# Designing a nanobody against COX assembly mitochondrial protein

The target is COX assembly mitochondrial protein from Pentapetalae.

Target sequence: MDARGCERLHRALIECHRRVPSDLARASACRHLNSALAQCLVSEVCPDESEAVRSLCASGGTDLKRSQCRQAQLDLSVCLASHQRD

Starting nanobody, numbered sequentially along its chain: QVQLVESGGGSVQAGGSLRLSCAASGSTLSVYLVGWFRQAPGKEREGVAALNSILGITYYANSVKGRFTVSLDNAKNTVYLQMNSLKPEDTALYYCAAREDLLGRVFRPSAYDYWGQGTQVTVSA

The predicted pose of the binder on its target:
């Protein structure tokens, strides 16, 4: 998904927060937009690491698959942290 | 559309603590990238801390890491900057800012769309 797709999701999330005035209600009512936007941003910033998480964490499975999923999640976290720019 | 009002500034001795607040109206801060900036006399405005609530990431300038903590209270629509172990070089006018662009350099002032008026922090030796 390109940057314009993330912008559309972001505007939808802003509108959801405008329509749903309670902070507690937003946690439920706007959650899918929040998750979709987060995934969009992660894919934009760290595409390879995001794809690895999607691929390796998609199924339950063996101890090896769970270990690979955990490693992919760590690699993604490192990538996201390193995109702190001066 | 988004209005930001900082508070909590003041004078403290070195080693002291202060908590700055930035209350927002017009929209919820959790859907923006929120940053704290500071400007000392004769210096350029510099980034101090930032929070991307969508990604769940906090950012800190190297000069404040381990001493400052940024956080958001969604119910109060208020972002905080907890400043511990304050030093005279932390003396500055502190600004809260928010931006719609959730990507890119977080400490670039020109990327921020909404700014507060600033609150003064003075740390004496």
């Amino acid at each position: 998904m390109d940057a314009r797709g993330c912008e559309r999701l972001h505007r939808a999330l802003i509108e959801c927060h405008r329509r749903v005035p309670s902070d507690l209600a937003r946690a439920s009512a706007c959650r899918h937009l929040n998750s979709a936007l987060a995934q969009c941003l992660v894919s934009e910033v760290c595409p390879d690491e995001s794809e690895a998480v999607r691929s390796l964490c998609a199924s339950g499975g063996t101890d090896l698959k769970r270990s690979q999923c955990r490693q992919a999640q760590l690699d993604l976290s490192v990538c996201l942290a390193s995109h702190q720019r001066d | 559309q988004v209005q930001l009002v900082e508070s909590g500034g003041g004078s403290v001795q070195a080693g002291g603590s202060l908590r700055l607040s930035c209350a927002a109206s017009g929209s919820t801060l959790s859907v923006y990238l929120v940053g704290w900036f500071r400007q000392a006399p004769g210096k350029e405005r510099e980034g101090v801390a930032a929070l991307n609530s969508i990604l769940g990431i906090t950012y800190y300038a190297n000069s404040v890491k381990g001493r400052f903590t940024v956080s958001l209270d969604n119910a109060k629509n208020t972002v905080y900057l907890q400043m511990n172990s304050l030093k005279p070089e932390d003396t500055a006018l502190y600004y809260c800012a928010a931006r719609e662009d959730l990507l890119g350099r977080v400490f670039r002032p020109s990327a921020y769309d909404y700014w507060g008026q600033g609150t003064q922090v003075t740390v004496s030796a």

Structures and outcomes alike are computed, not measured, with each replacement judged by how its predicted interface rates.

## First replacements across the binding loops

Problem: What does Y to E at position 59, in the binder's CDR2, do?

Solution: Predicted affinity rises, and this variant becomes the incumbent. Y59 rests against target Q84, whereas E59 lies against target R85, and binder I57 picks up a contact with Q84. An acidic side chain probably suits the positively charged arginine better than an aromatic ring does.

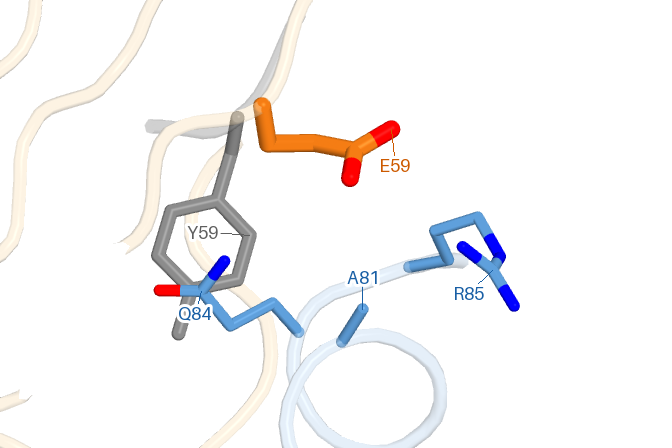
Y to E at position 59, with the old side chain in gray, the new one in orange, and target A81, Q84 and R85 in blue. Throughout, dashed lines are the polar contacts of just the one model drawn; the text follows the consensus of the predictions, so the two can differ.

Problem: How does Y to D at position 32, in CDR1, fare?

Solution: The variant scores far below the incumbent. Y32 leans on target I14, and a short, charged aspartate is likely a poor partner for that hydrophobic side chain. The new complex cannot be modelled with confidence, however, so the explanation is tentative.

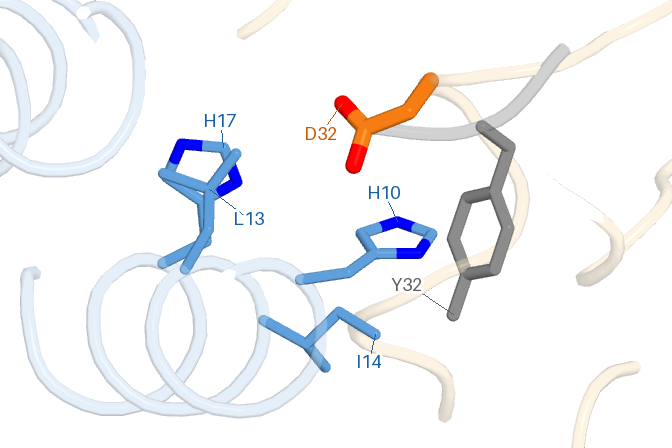
Y to D at position 32, with target H10, L13, I14 and H17.

Problem: What follows from G to M at position 104, in CDR3?

Solution: Predicted binding is weaker. G104 only brushes target H83 and Q84, and methionine merely grazes Q84, so the added bulk buys no real packing. Binder K65, in the framework, also ends up near the like-charged target R85. The loop may need glycine's flexibility, but the contacts do not settle the cause.

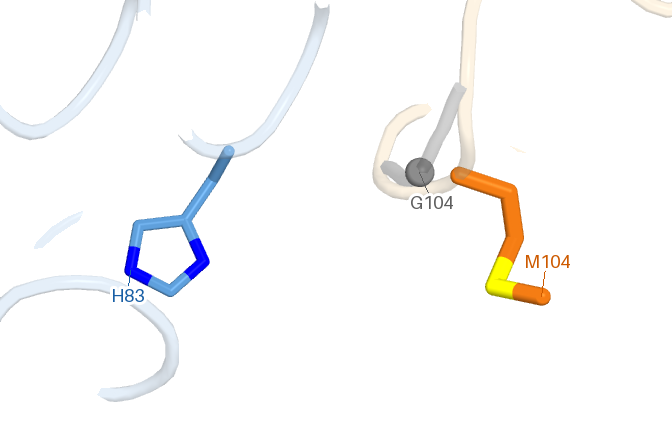
G to M at position 104, with target H83.

## The target's C-terminal end

Problem: What happens with I to T at position 57, in CDR2?

Solution: The replacement is predicted to strengthen binding, and it joins E59 in the incumbent. I57 sits against target L80 and Q84, while the smaller T57 hydrogen-bonds to Q84. Binder E59 now touches Q84 too and forms a salt bridge with target R85. These polar pairings seem to outweigh both the lost L80 contact and the approach of binder K65 to R85.

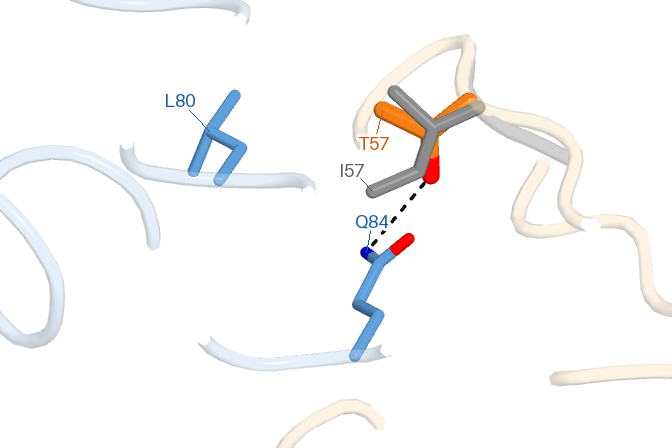
I to T at position 57, with target L80 and Q84.

Problem: What is the effect of R to G at position 105, in CDR3?

Solution: Predicted affinity falls. R105 hydrogen-bonds to the backbone of target S82, H83 and R85 and lies along H83, R85 and D86. Glycine only skims this stretch, and binder E59 loses its contact with target Q84. A long side chain that donates hydrogen bonds appears to help hold the target's tail.

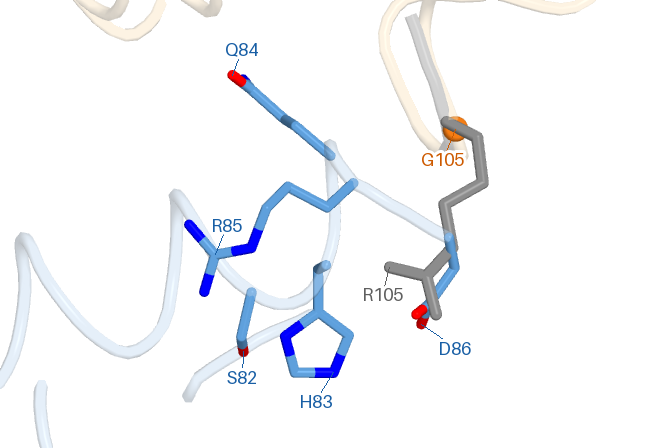
R to G at position 105, with target S82 through D86.

## The helical face and its surroundings

Problem: Where does Y in place of I leave the design, that is, I to Y at position 54 in CDR2?

Solution: Predicted binding is much weaker. I54 nestles among target L37, A38 and L41. Tyrosine keeps those contacts, reaches target L13 and hydrogen-bonds to N34, while other binder residues gain contacts with target L80 and Q84. The contacts alone do not explain the loss, though a long, polar-tipped side chain may fit this hydrophobic patch poorly.

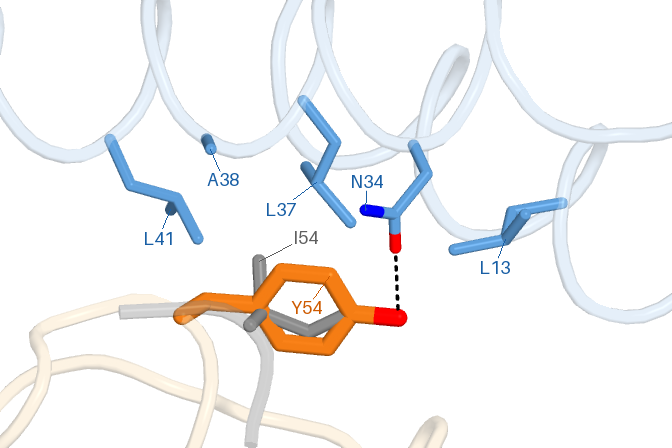
I to Y at position 54, with target L13, N34, L37, A38 and L41.

Problem: What comes of V to Y at position 31, in CDR1?

Solution: Predicted affinity falls sharply. Both residues lie against target L13, I14 and H17 and hydrogen-bond to H10 through their own backbone. Tyrosine adds a hydrogen bond to H17, and binder L103 gains a contact with target E44. No lost contact accounts for the result, but the ring may be too bulky for a site that accommodates valine.

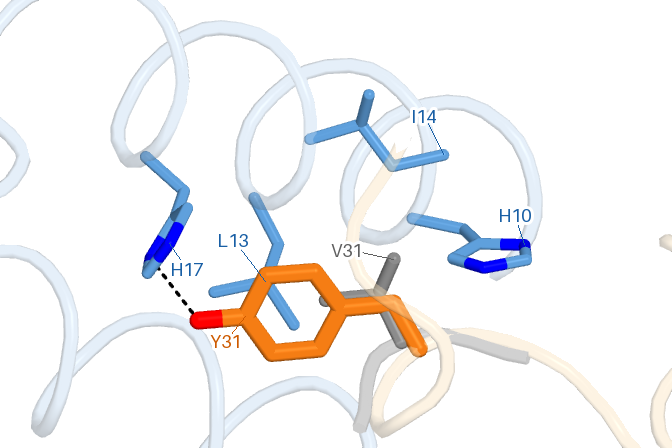
V to Y at position 31, with target H10, L13, I14 and H17.

Problem: How does F to W at position 107, in CDR3, compare with the incumbent?

Solution: It scores below the incumbent. F107 grazes target D86, and tryptophan grazes R85 instead. Binder Y32, T57 and E59 gain contacts with target I14, L80 and A81 respectively, but binder R105 loses its hydrogen bond to the R85 backbone. The larger ring may disturb that hold on the tail while offering little itself.

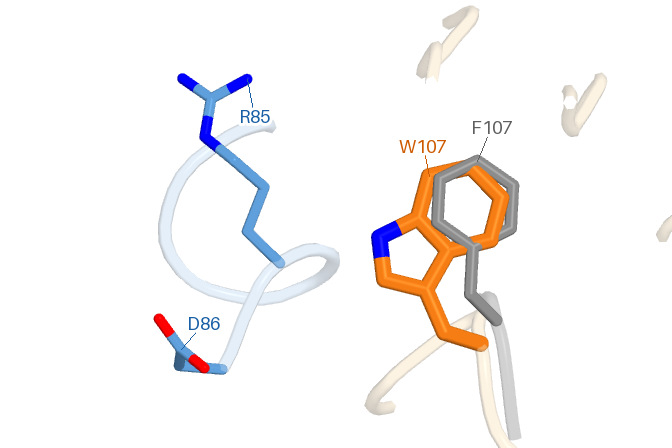
F to W at position 107, with target R85 and D86.

Problem: What does I to K at position 54 do?

Solution: It is predicted to weaken binding greatly. Lysine hydrogen-bonds to target N34 and still touches L37, but gives up isoleucine's contacts with A38 and L41. Binder E59 also stops resting against target Q84 and R85. The new bond probably cannot repay the lost packing and the cost of placing a charge beside a hydrophobic patch.

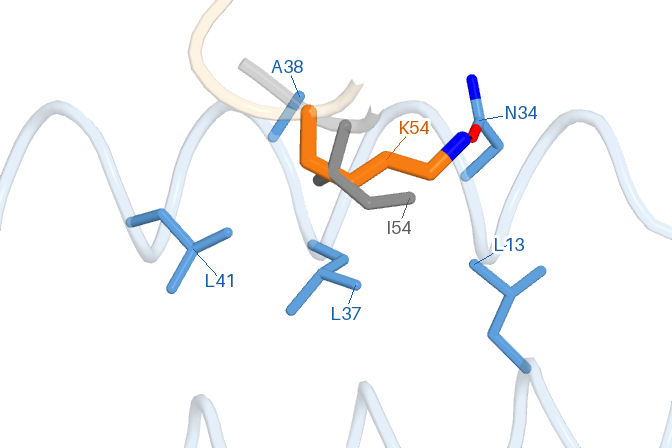
I to K at position 54, with target N34, L37, A38 and L41.

## Along CDR3

Problem: How does the design respond to D to S at position 101?

Solution: Predicted affinity is about the same, and the incumbent stays. Neither aspartate nor serine keeps a lasting contact with the target, which may be why removing the charge matters so little. Binder T57 gains a contact with target L80, to no evident benefit.

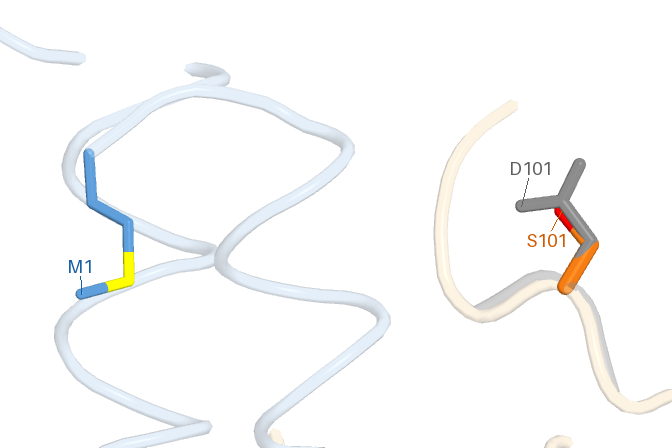
D to S at position 101, with target M1.

Problem: What happens with R to K at position 105?

Solution: The variant scores roughly level with the incumbent and is not kept. Lysine retains the hydrogen bonds to the backbone of target S82 and R85, lacks the one to H83, and lies along H83 through D86. Set beside the glycine result, this suggests that either long, positive side chain can do the job.

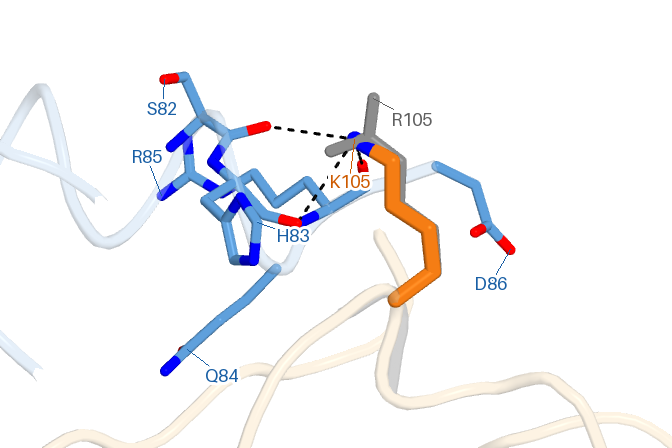
R to K at position 105, with target S82 through D86.

Problem: What follows from E to N at position 100?

Solution: Predicted binding is essentially unchanged, so E100 remains. Its salt bridge with target R11 gives way to glancing contacts between asparagine and target H10 and I14. Elsewhere, binder L103 meets target E44, and binder E59 loses its packing against R85. The R11 bridge seems to contribute little, as is common for charge pairs exposed to water.

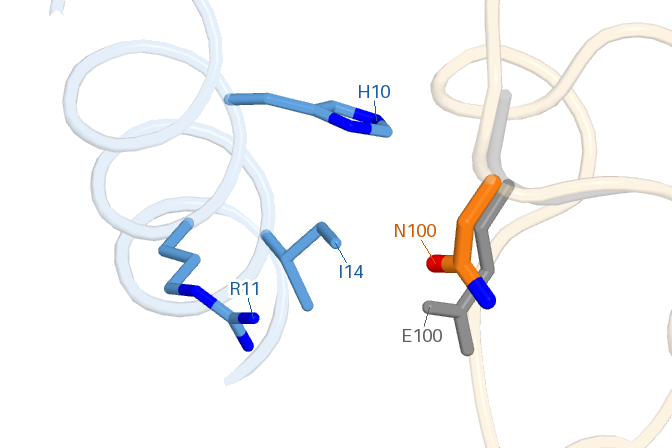
E to N at position 100, with target H10, R11 and I14.

## Across CDR2 and CDR3

Problem: What is the effect of L to I at position 55, in CDR2?

Solution: Predicted affinity holds about steady, and leucine stays. L55 touches target L41, while isoleucine also reaches V42 and L80. Binder T57 and E59 gain contacts with target L80 and A81 respectively. The two hydrophobic isomers appear to serve equally well, despite the extra contacts.

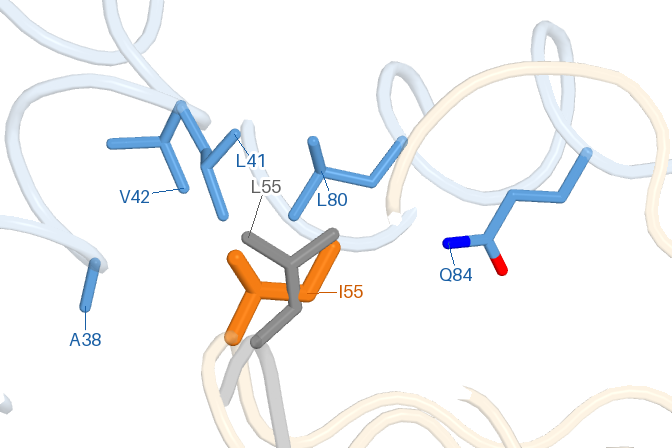
L to I at position 55, with target L41, V42 and L80.

Problem: How does F to H at position 107 fare?

Solution: It scores on a par with the incumbent, which is retained. Histidine, like phenylalanine, only brushes target D86, and binder E59 trades packing against target R85 for A81. Taken with the tryptophan variant, this suggests that the position tolerates added polarity more readily than added bulk.

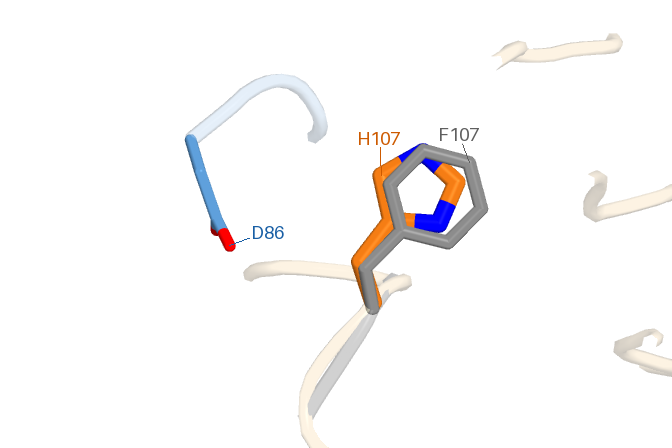
F to H at position 107, with target D86.

Problem: What comes of D to L at position 101?

Solution: Predicted binding hardly moves, and the replacement is not carried forward. Leucine finds no stable partner on the target, just as aspartate finds none. Charged, small polar and hydrophobic residues all perform alike here, consistent with a side chain outside the working interface.

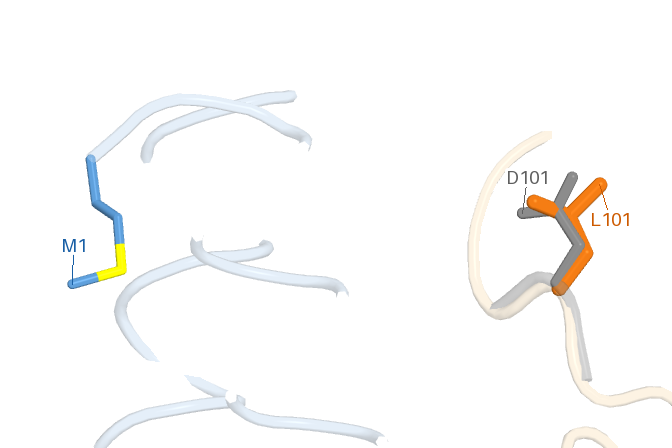
D to L at position 101, with target M1.

Problem: What does T to Y at position 57 do?

Solution: Predicted affinity falls. Tyrosine lies against target A81 and Q84 but lacks threonine's hydrogen bond to Q84. Binder E59 loses its packing against Q84 and R85, and binder I54 parts from target L41. A new backbone hydrogen bond from binder L102 to Q84 and a contact between binder F107 and target D86 do not compensate. Like isoleucine, tyrosine may be too large to let E59 settle well.

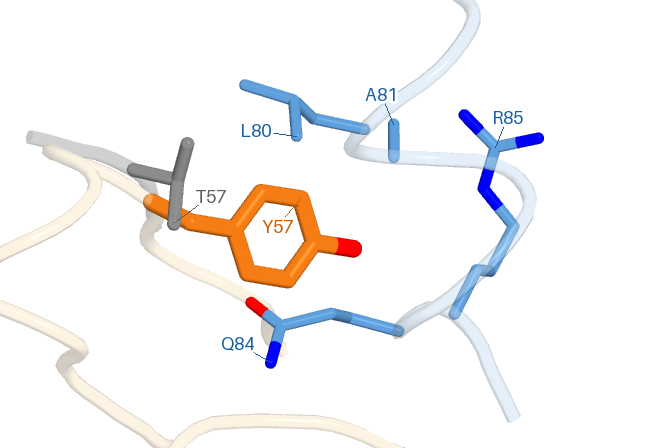
T to Y at position 57, with target L80, A81, Q84 and R85.

Problem: How does the design respond to I to Q at position 54?

Solution: The variant scores far below the incumbent. Glutamine hydrogen-bonds to target N34 and touches L37 but loses A38 and L41, while binder L55 gains a contact with target Q84. Tyrosine, lysine and glutamine all bond to N34 and all fare much worse than isoleucine, which points to a preference for a compact, nonpolar side chain.

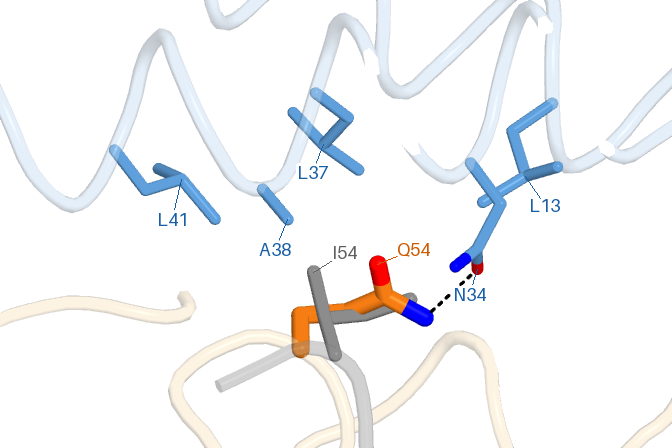
I to Q at position 54, with target N34, L37, A38 and L41.

## The whole interface

The best design overall carries Y to E at position 59 and I to T at position 57, and its predicted binding is stronger than that of the starting nanobody.

Final sequence: QVQLVESGGGSVQAGGSLRLSCAASGSTLSVYLVGWFRQAPGKEREGVAALNSILGTTEYANSVKGRFTVSLDNAKNTVYLQMNSLKPEDTALYYCAAREDLLGRVFRPSAYDYWGQGTQVTVSA

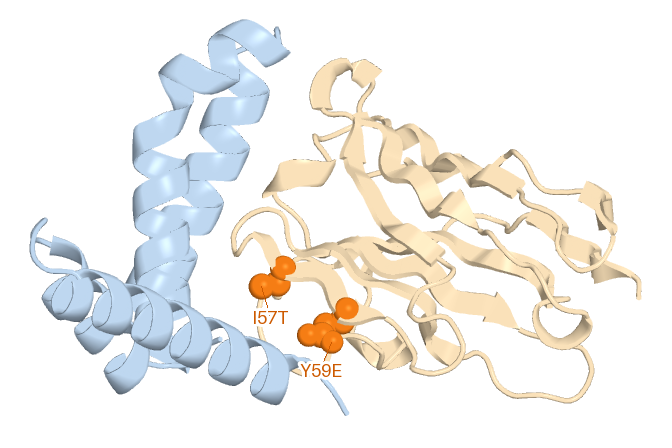
The final complex, with the target in pale blue, the binder in pale orange and the side chains that differ from the start as orange spheres.

Against the target's helices, the predictions favor aliphatic side chains: binder I54 on target L37, A38 and L41, and binder V31 on target L13, I14 and H17. Binder L55, L102 and L103 also gather around target L41, and isoleucine serves equally well at position 55.

At the target's C-terminal end, they favor polar partners: a small hydrogen-bonding residue at binder position 57 for Q84, an acid at 59 for R85, and arginine or lysine at 105 for the backbone. Binder V106 adds a backbone-to-backbone hydrogen bond with Q84. Binder positions 100 and 101 tolerate the replacements tried.

The predictions weigh most heavily against long, polar-tipped residues at binder position 54, tyrosine at 31 and aspartate at 32. They also disfavor added bulk at 57, 104 and 107, and removal of the side chain at 105. On this target, they appear to reward a side chain of suitable size and polarity more than one that simply makes extra contacts.